Biochemist: The target is the CarD-like/TRCF RNAP-interacting domain-containing protein from Slackia: MFHQFDKVVYANYGACTITETDAHVSFGGGSEKTYYVLSPSSKRGGTVYVPVDHEDLMTPVINRTEALSLIESIDLIATDDFNDANSKTVEEHFKSRLRQCDCATAICVLKTMRERITEQKRKKRLPSSMYTRLFDQANHRVLSELSAALEIEEDEVVQFIVAHNRDANA

The starting nanobody, numbered sequentially, is: QVQLVESGGGLVQAGGSLRLSCAASGSTSSIRRMGWYRQAPGKERELVAAIAVFVNITYYADSVKGRFTISRDNAKNTVYLQMNSLKPEDTAVYYCAAKSGAYGFRYWGQGTQVTVSS

Here is the predicted structure of the unmutated complex.
Amino acid sequence: MFHQFDKVVYANYGACTITETDAHVSFGGGSEKTYYVLSPSSKRGGTVYVPVDHEDLMTPVINRTEALSLIESIDLIATDDFNDANSKTVEEHFKSRLRQCDCATAICVLKTMRERITEQKRKKRLPSSMYTRLFDQANHRVLSELSAALEIEEDEVVQFIVAHNRDANA
Amino acid sequence: QVQLVESGGGLVQAGGSLRLSCAASGSTSSIRRMGWYRQAPGKERELVAAIAVFVNITYYADSVKGRFTISRDNAKNTVYLQMNSLKPEDTAVYYCAAKSGAYGFRYWGQGTQVTVSS
Repeated sequence: MFHQFDKVVYANYGACTITETDAHVSFGGGSEKTYYVLSPSSKRGGTVYVPVDHEDLMTPVINRTEALSLIESIDLIATDDFNDANSKTVEEHFKSRLRQCDCATAICVLKTMRERITEQKRKKRLPSSMYTRLFDQANHRVLSELSAALEIEEDEVVQFIVAHNRDANA
Repeated sequence: QVQLVESGGGLVQAGGSLRLSCAASGSTSSIRRMGWYRQAPGKERELVAAIAVFVNITYYADSVKGRFTISRDNAKNTVYLQMNSLKPEDTAVYYCAAKSGAYGFRYWGQGTQVTVSS
């Protein structure tokens, strides 16, 4: 299914590179199992092990053409107006959406959290820590995947989008 | 250059259906978004539906959600607008549009008339 050096998105790690496809490891003295070994692209580093029977939790990083089409289509992505009196219900809703491993959905969450935080600030309220955490999670996913797809540094992604879309909207 | 040719318009009774087609030809590999606009007499042209070419993103105006479906045939560079449960208010000239490269919608079809009678 996946091969060495494929780029994938997994869980909260954002874009990763597969370094091994068939690592045989025994954790905690249990029976040996077979894993994909992932290296997150972020400068934070680390090594992530994904059981080969959980490969459906990994999604290929989009290619450059898809990335360009996505950033040109950000305006078409509606925000998610889900809300509830129980903040834990709101948090679980958006965490569930982010588990879909779809960059467009991450952008939906990102836009939604930015909008809600901006509204809180306009009303002179402190930003919700829950909205801020969801924003950061969505933002990390979007920046790391676009960084990988466009082959640029994560801190260059926002400027790239702004410049690209300014020309696209001229 | 890109040429867009619409087809499938016509006269239909309220509650009926029509399927519009828009075939793109020419330098089509750079098209990243296609869409349908409509313009009724005396009204401004409005975006009805849009579809991104390489990612799974679609847009629908509120007035058509649940009734219209936009789709694309990658092999034929053709976009479709399935219009169900048509209302007299849907009467308009429908235009296909395409966005290529870094610029906004740059290519327009000639339009096809849709008329919905009571």

Structural biologist: Every structure and binding outcome here is computed, not measured.

Biochemist: In CDR3, the binder's Gly101 grazes the target's Glu72. Is G101K an upgrade over the starting template?

Structural biologist: No, it's predicted to be a sideways move. Lysine also just brushes Glu72, forming no salt bridge.

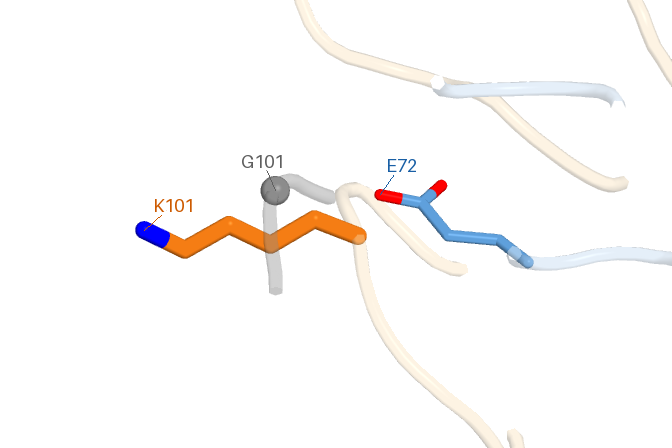
G101K beside the target's Glu72, with the old side chain gray, the new one orange and target residues blue. Dashes in these pictures mark polar contacts in a single prediction; the description keeps to bonds found in a majority of the models.

Biochemist: CDR2's Phe54 rests on the target's Thr65, Glu66 and Ser69. Is F54H predicted to strengthen or weaken binding?

Structural biologist: Neither; predicted binding stays about the same. Histidine keeps those contacts, suggesting another flat ring can serve.

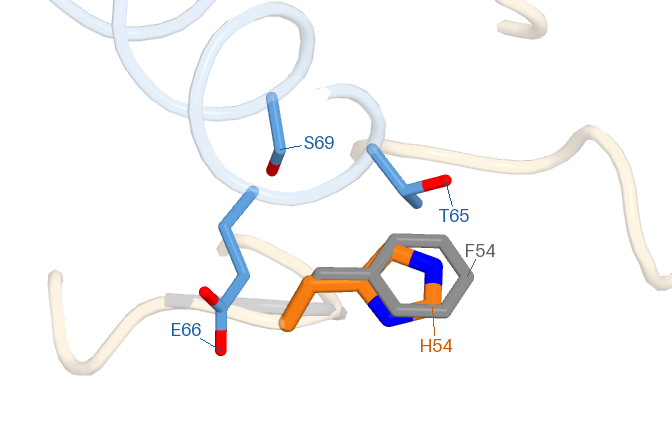
F54H with the target's Thr65, Glu66 and Ser69.

Biochemist: CDR1's Arg32 lies against the target's Leu68 and Ser69 and salt-bridges Glu72. Does R32W make a stronger or weaker binder?

Structural biologist: A weaker one, as predicted, though its placement is uncertain. Losing the charge pair is a plausible cause.

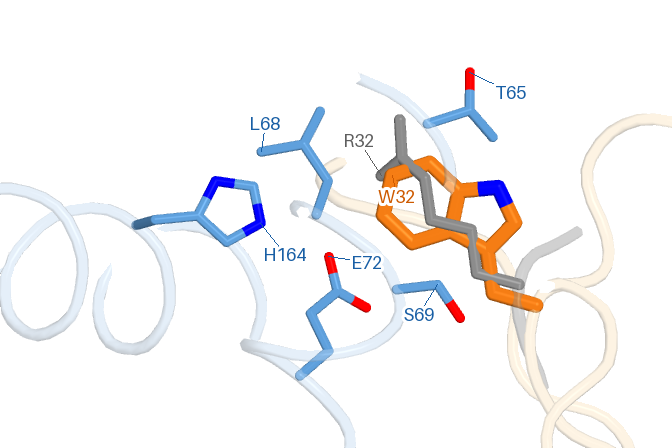
R32W with the target's Leu68, Ser69 and Glu72.

Biochemist: F54L replaces the ring on the target's Thr65, Glu66 and Ser69, while Y59Q replaces a CDR2 ring on its Leu76. Does association weaken or strengthen?

Structural biologist: It weakens greatly in the prediction, with no reliable binding geometry. Either lost ring could be responsible.

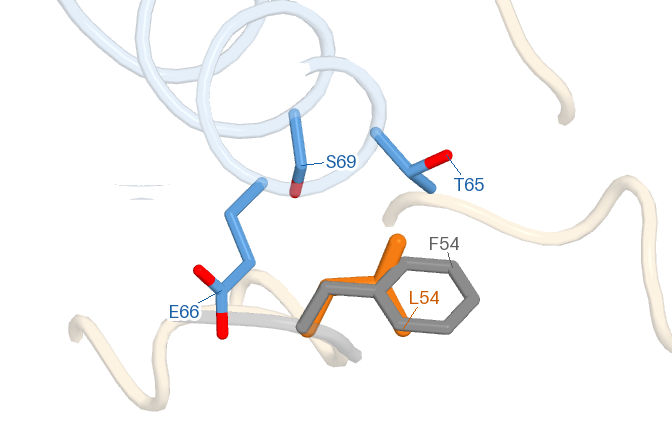
F54L with the target's Thr65, Glu66 and Ser69.

Biochemist: CDR1's Arg33 bonds to the target's Glu72 backbone, salt-bridges Asp75 and touches Leu76; CDR3's Ala102 contacts its Ala168, including a backbone hydrogen bond. After R33D and A102G, is binding more or less avid?

Structural biologist: Apparently neither; predicted binding looks unchanged. Asp33 hydrogen-bonds to the target's Ser73 and still touches Leu76, while Gly102 loses Ala168. The binder's Lys99 takes over the Glu72 and Asp75 bonds, which may compensate.

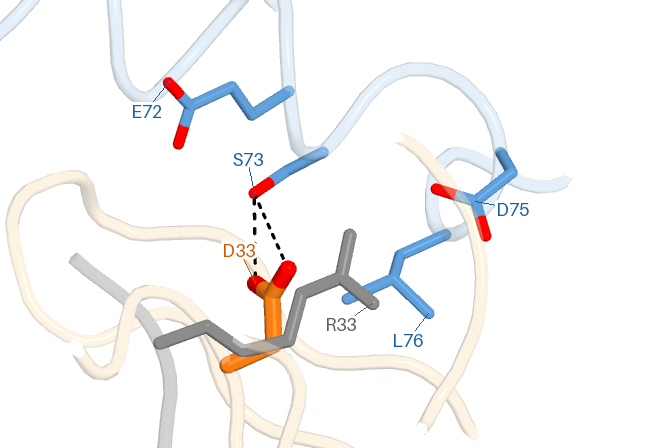
R33D with the target's Glu72, Ser73, Asp75 and Leu76.

Biochemist: CDR3's Ala102 and Gly104 both make backbone hydrogen bonds to the target's Ala168. Is A102N with G104L an upgrade?

Structural biologist: No, a sideways move by prediction. Both bonds vanish, leaving only glancing contacts near the target's C-terminus, so they seem dispensable.

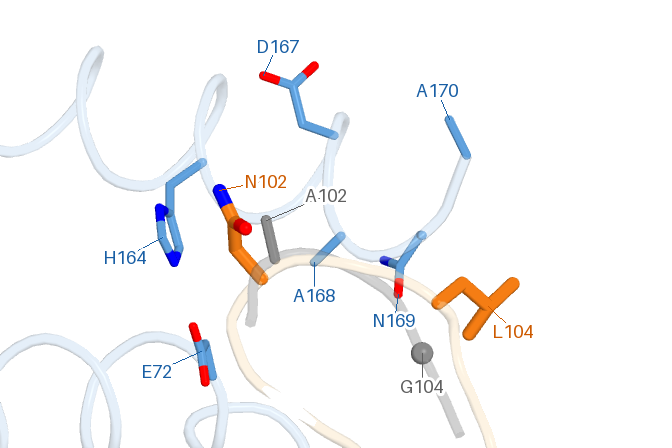
A102N and G104L with the target's His164, Asp167, Ala168, Asn169 and Ala170.

Biochemist: R32Y replaces the salt bridge partner of the target's Glu72, and G101Y the glycine skimming it. Is binding predicted to strengthen or weaken?

Structural biologist: To weaken sharply, with no dependable pose. Lost charge or added bulk might explain it.

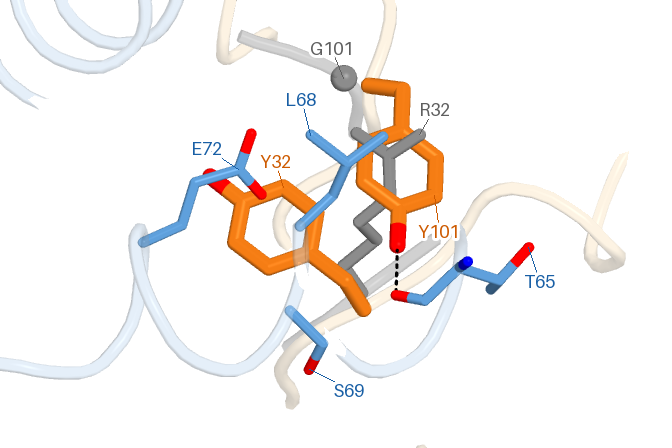
R32Y and G101Y with the target's Leu68, Ser69 and Glu72.

Biochemist: F54Y adds a hydroxyl to the ring on the target's Thr65, Glu66 and Ser69. A stronger binder or a weaker one?

Structural biologist: A stronger one is predicted, and it becomes the template. The unchanged contacts don't explain the gain, though a hydroxylated ring may suit this polar patch of helix.

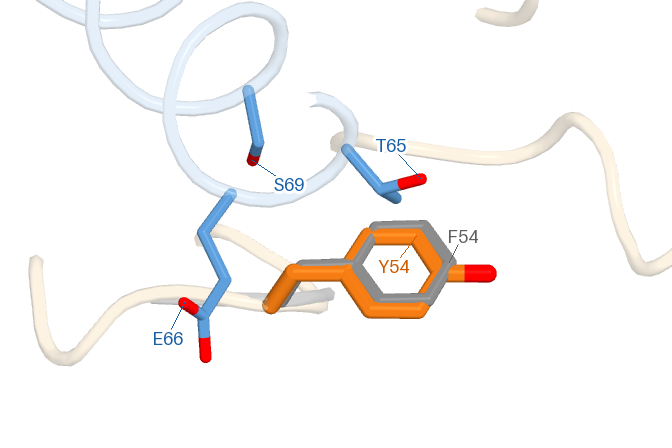
F54Y with the target's Thr65, Glu66 and Ser69.

Biochemist: The binder's Tyr59 sits on the target's Leu76, and CDR3's Tyr103 brushes Asp167 and Ala168. Does Y59W with Y103Q weaken or strengthen association?

Structural biologist: It's predicted to do neither. Tryptophan still covers Leu76, and glutamine only skims Asp167, so position 103 looks peripheral.

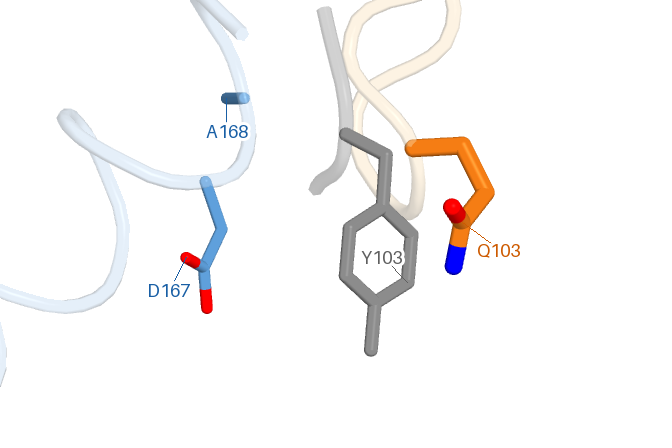
Y103Q with the target's Asp167 and Ala168.

Biochemist: CDR2's Thr58 grazes the target's Leu76, and CDR3's Lys99 hydrogen-bonds to its Asn169. After T58I and K99R, is binding more or less avid?

Structural biologist: Much more avid, the prediction says, and both enter the template. Arg99 lies against the target's Glu72 and hydrogen-bonds to its backbone and to Asn165. The binder's Arg32 now packs against Glu72, and Tyr54 gains a backbone hydrogen bond to Ser69. Ile58 makes no lasting contact, so I suspect arginine's reach and extra donors, but this pair can't establish that.

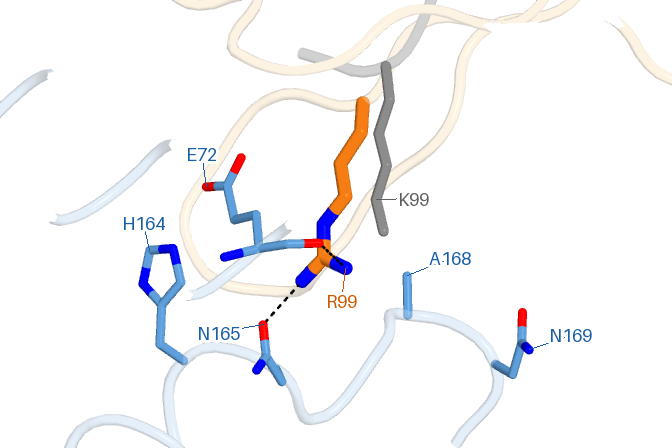
K99R with the target's Glu72, Asn165 and Asn169.

Biochemist: The binder's Gly101 now skims the target's Glu72 and His164. Is G101L an upgrade?

Structural biologist: No, a large predicted downgrade. Leucine presses against the target's Glu72, His164, Asn165 and Ala168, but the binder's Arg99 loses its Asn165 bond. A branched, greasy side chain may disrupt this polar network, whereas flexible lysine was tolerated in the earlier template.

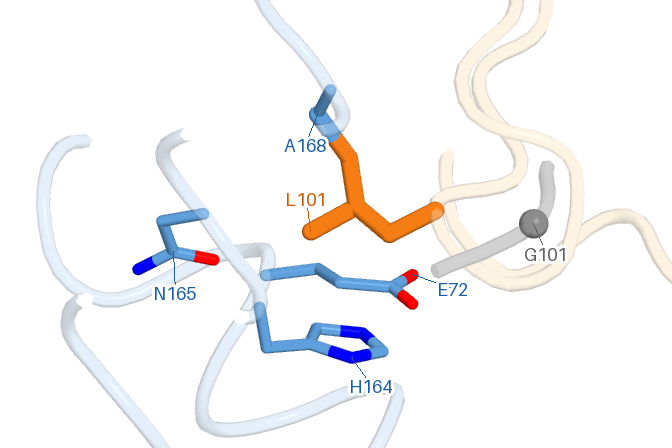
G101L with the target's Glu72, His164, Asn165 and Ala168.

Biochemist: In CDR2, Val53 brushes the target's Ser69, and Ile57 contacts its Ser73, Leu76, Ile77 and Ala104. Are V53L and I57V predicted to strengthen or weaken binding?

Structural biologist: To strengthen it, so both join the template. Leu53 remains marginal, and Val57 keeps everything except Ala104. The contacts offer no explanation, and neither replacement can be credited alone.

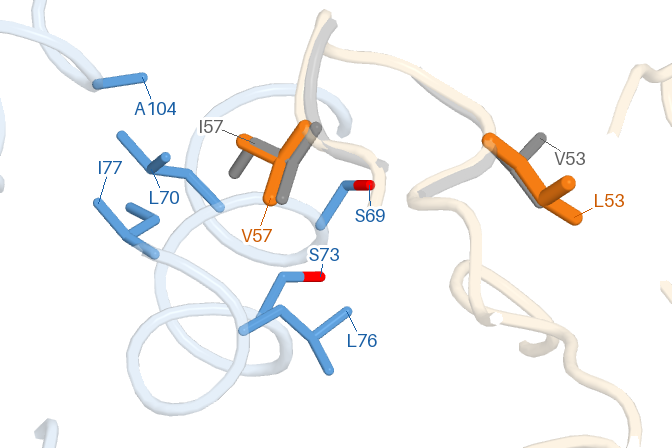
I57V and V53L with the target's Ser69, Ser73, Leu76, Ile77 and Ala104.

Biochemist: The binder's Leu53 grazes the target's Ser69, and Arg99 links Glu72 and Asn165. With L53I and R99K, a stronger binder or a weaker one?

Structural biologist: A far weaker one, computationally. Ile53 still grazes Ser69, but Lys99 loses both hydrogen bonds, and the binder's Tyr54 loses its bond to Ser69. Positive charge alone seems insufficient at 99, although L53I may contribute.

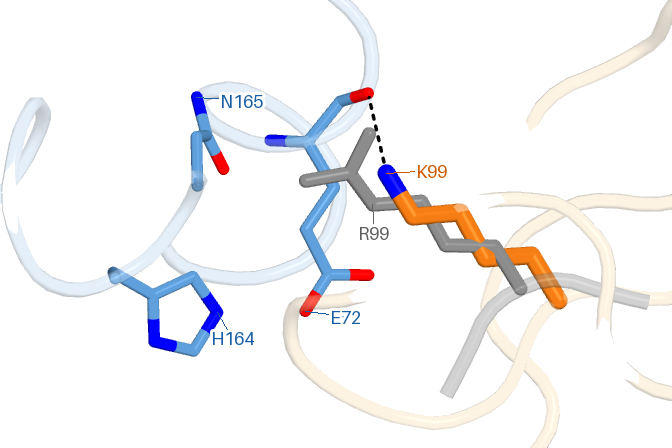
R99K with the target's Glu72, His164 and Asn165.

Biochemist: The binder's Tyr54 covers the target's Thr65, Glu66 and Ser69, with a backbone bond to the last. Does Y54L weaken or strengthen association?

Structural biologist: It's predicted to weaken it greatly. Leucine loses Glu66 and that bond, and the binder's Arg32 and Arg99 lose hydrogen bonds to Ser69 and Asn165, respectively. A ring here probably helps seat the other loops.

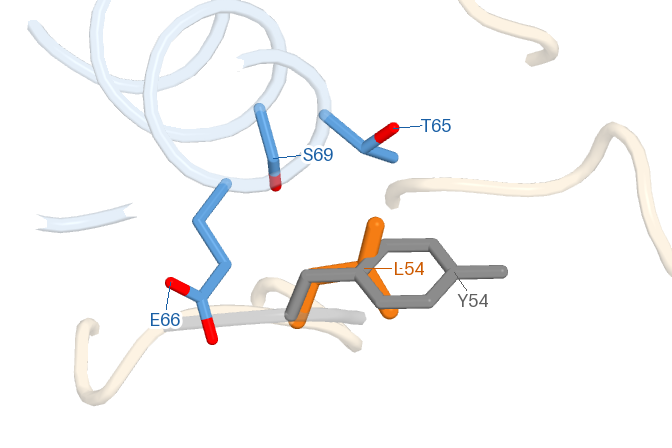
Y54L with the target's Thr65, Glu66 and Ser69.

Biochemist: The binder's Arg32 holds the target's Leu68, Ser69 and Glu72, and CDR2's Ala50 touches Leu76. After R32Y and A50D, is binding more or less avid?

Structural biologist: Far less avid, as modelled, and the binder shifts. Tyr32 hydrogen-bonds to Glu72, whose salt bridge passes to the binder's Arg99. Asp50 leaves Leu76, and the binder's Arg33 loses its hold on Glu72, Asp75 and Leu76. Either the missing arginine or an acid beside leucine could be responsible.

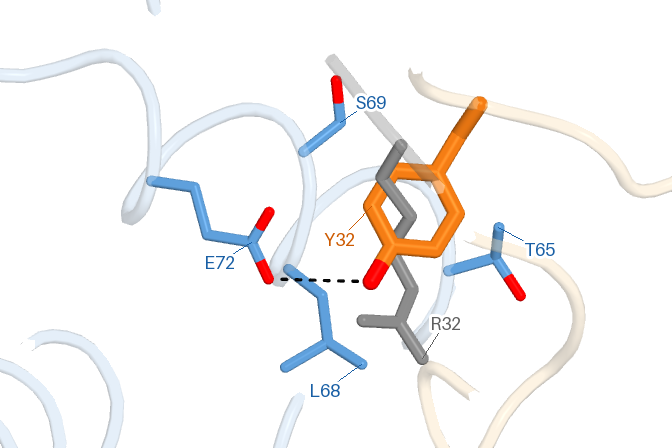
R32Y with the target's Thr65, Leu68, Ser69 and Glu72.

Biochemist: A50Y changes that alanine on the target's Leu76, and R99N the arginine linking Glu72 and Asn165. Is this variant an upgrade?

Structural biologist: No, a steep predicted downgrade. Tyr50 still touches Leu76, but Asn99 has no stable partner. It is probably too short for the link, though tyrosine's bulk may also matter.

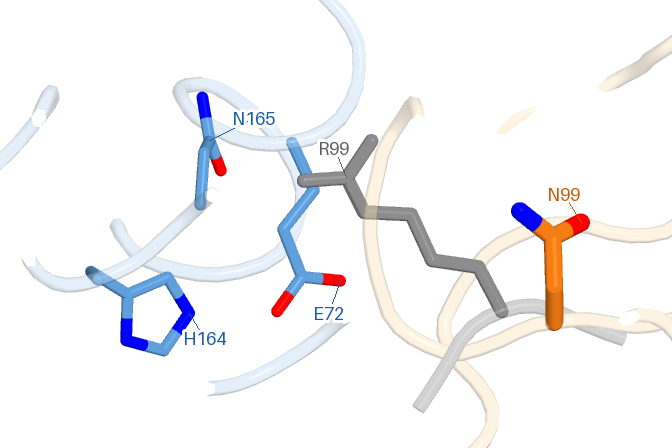
R99N with the target's Glu72, His164 and Asn165.

Biochemist: The binder's Ile58 only just reaches the target's Leu76. Is I58N predicted to strengthen or weaken binding?

Structural biologist: Neither; predicted binding holds about level. Asparagine is equally marginal, although the binder's Val57 slips off Ser73. This tolerance suggests that the earlier paired gain came mainly from K99R.

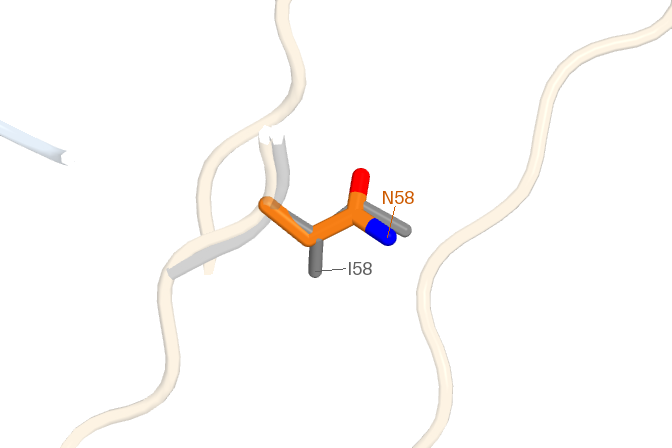
I58N, with no target residue close enough to be drawn.

Biochemist: Y59F trims the ring on the target's Leu76, and R99N again replaces the link between Glu72 and Asn165. A stronger binder or a weaker one?

Structural biologist: A weaker one is predicted. Phe59 keeps Leu76, while Asn99 bonds to the target's Asn169 instead. The binder's Ala102 moves against Glu72 and Asn165, apparently without making up for arginine, though Y59F isn't isolated.

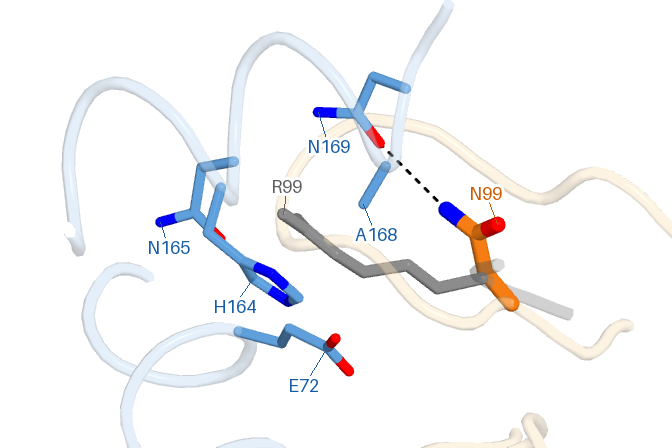
R99N with the target's Glu72, Asn165 and Asn169.

Biochemist: Which design is best overall?

Structural biologist: The template carrying V53L, F54Y, I57V, T58I and K99R, which has a confidently modelled interface and far stronger predicted binding than the start: QVQLVESGGGLVQAGGSLRLSCAASGSTSSIRRMGWYRQAPGKERELVAAIALYVNVIYYADSVKGRFTISRDNAKNTVYLQMNSLKPEDTAVYYCAARSGAYGFRYWGQGTQVTVSS

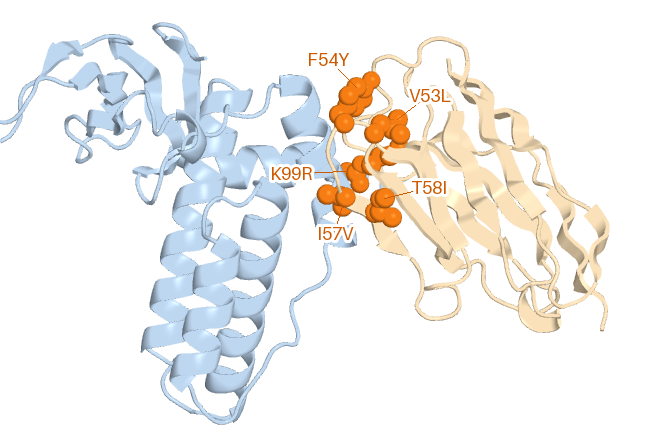
The final complex, with the target pale blue, the binder pale orange and side chains that differ from the start as orange spheres.

Biochemist: What does this target want from a binder?

Structural biologist: The predictions favor gripping its helix from Thr65 to Leu76. They favor arginines at binder positions 32 and 99, one salt-bridging the target's Glu72, the other linking that residue's backbone to Asn165. Position 54 wants a ring over the target's Thr65, Glu66 and Ser69, with tyrosine the best of those tried.

Around the target's Leu70, Leu76 and Ile77, the best design places alanine at 50, valines at 55 and 57, and an aromatic at 59. Its Arg33 pairs with the target's Asp75 but appeared replaceable early on, and binder positions 58 and 102 to 104 look permissive.

The predictions argue against leucine at 54 or 101, aromatics at 32 and shorter side chains at 99. Acid or bulk at 50 is suspect too, though seen only alongside other replacements.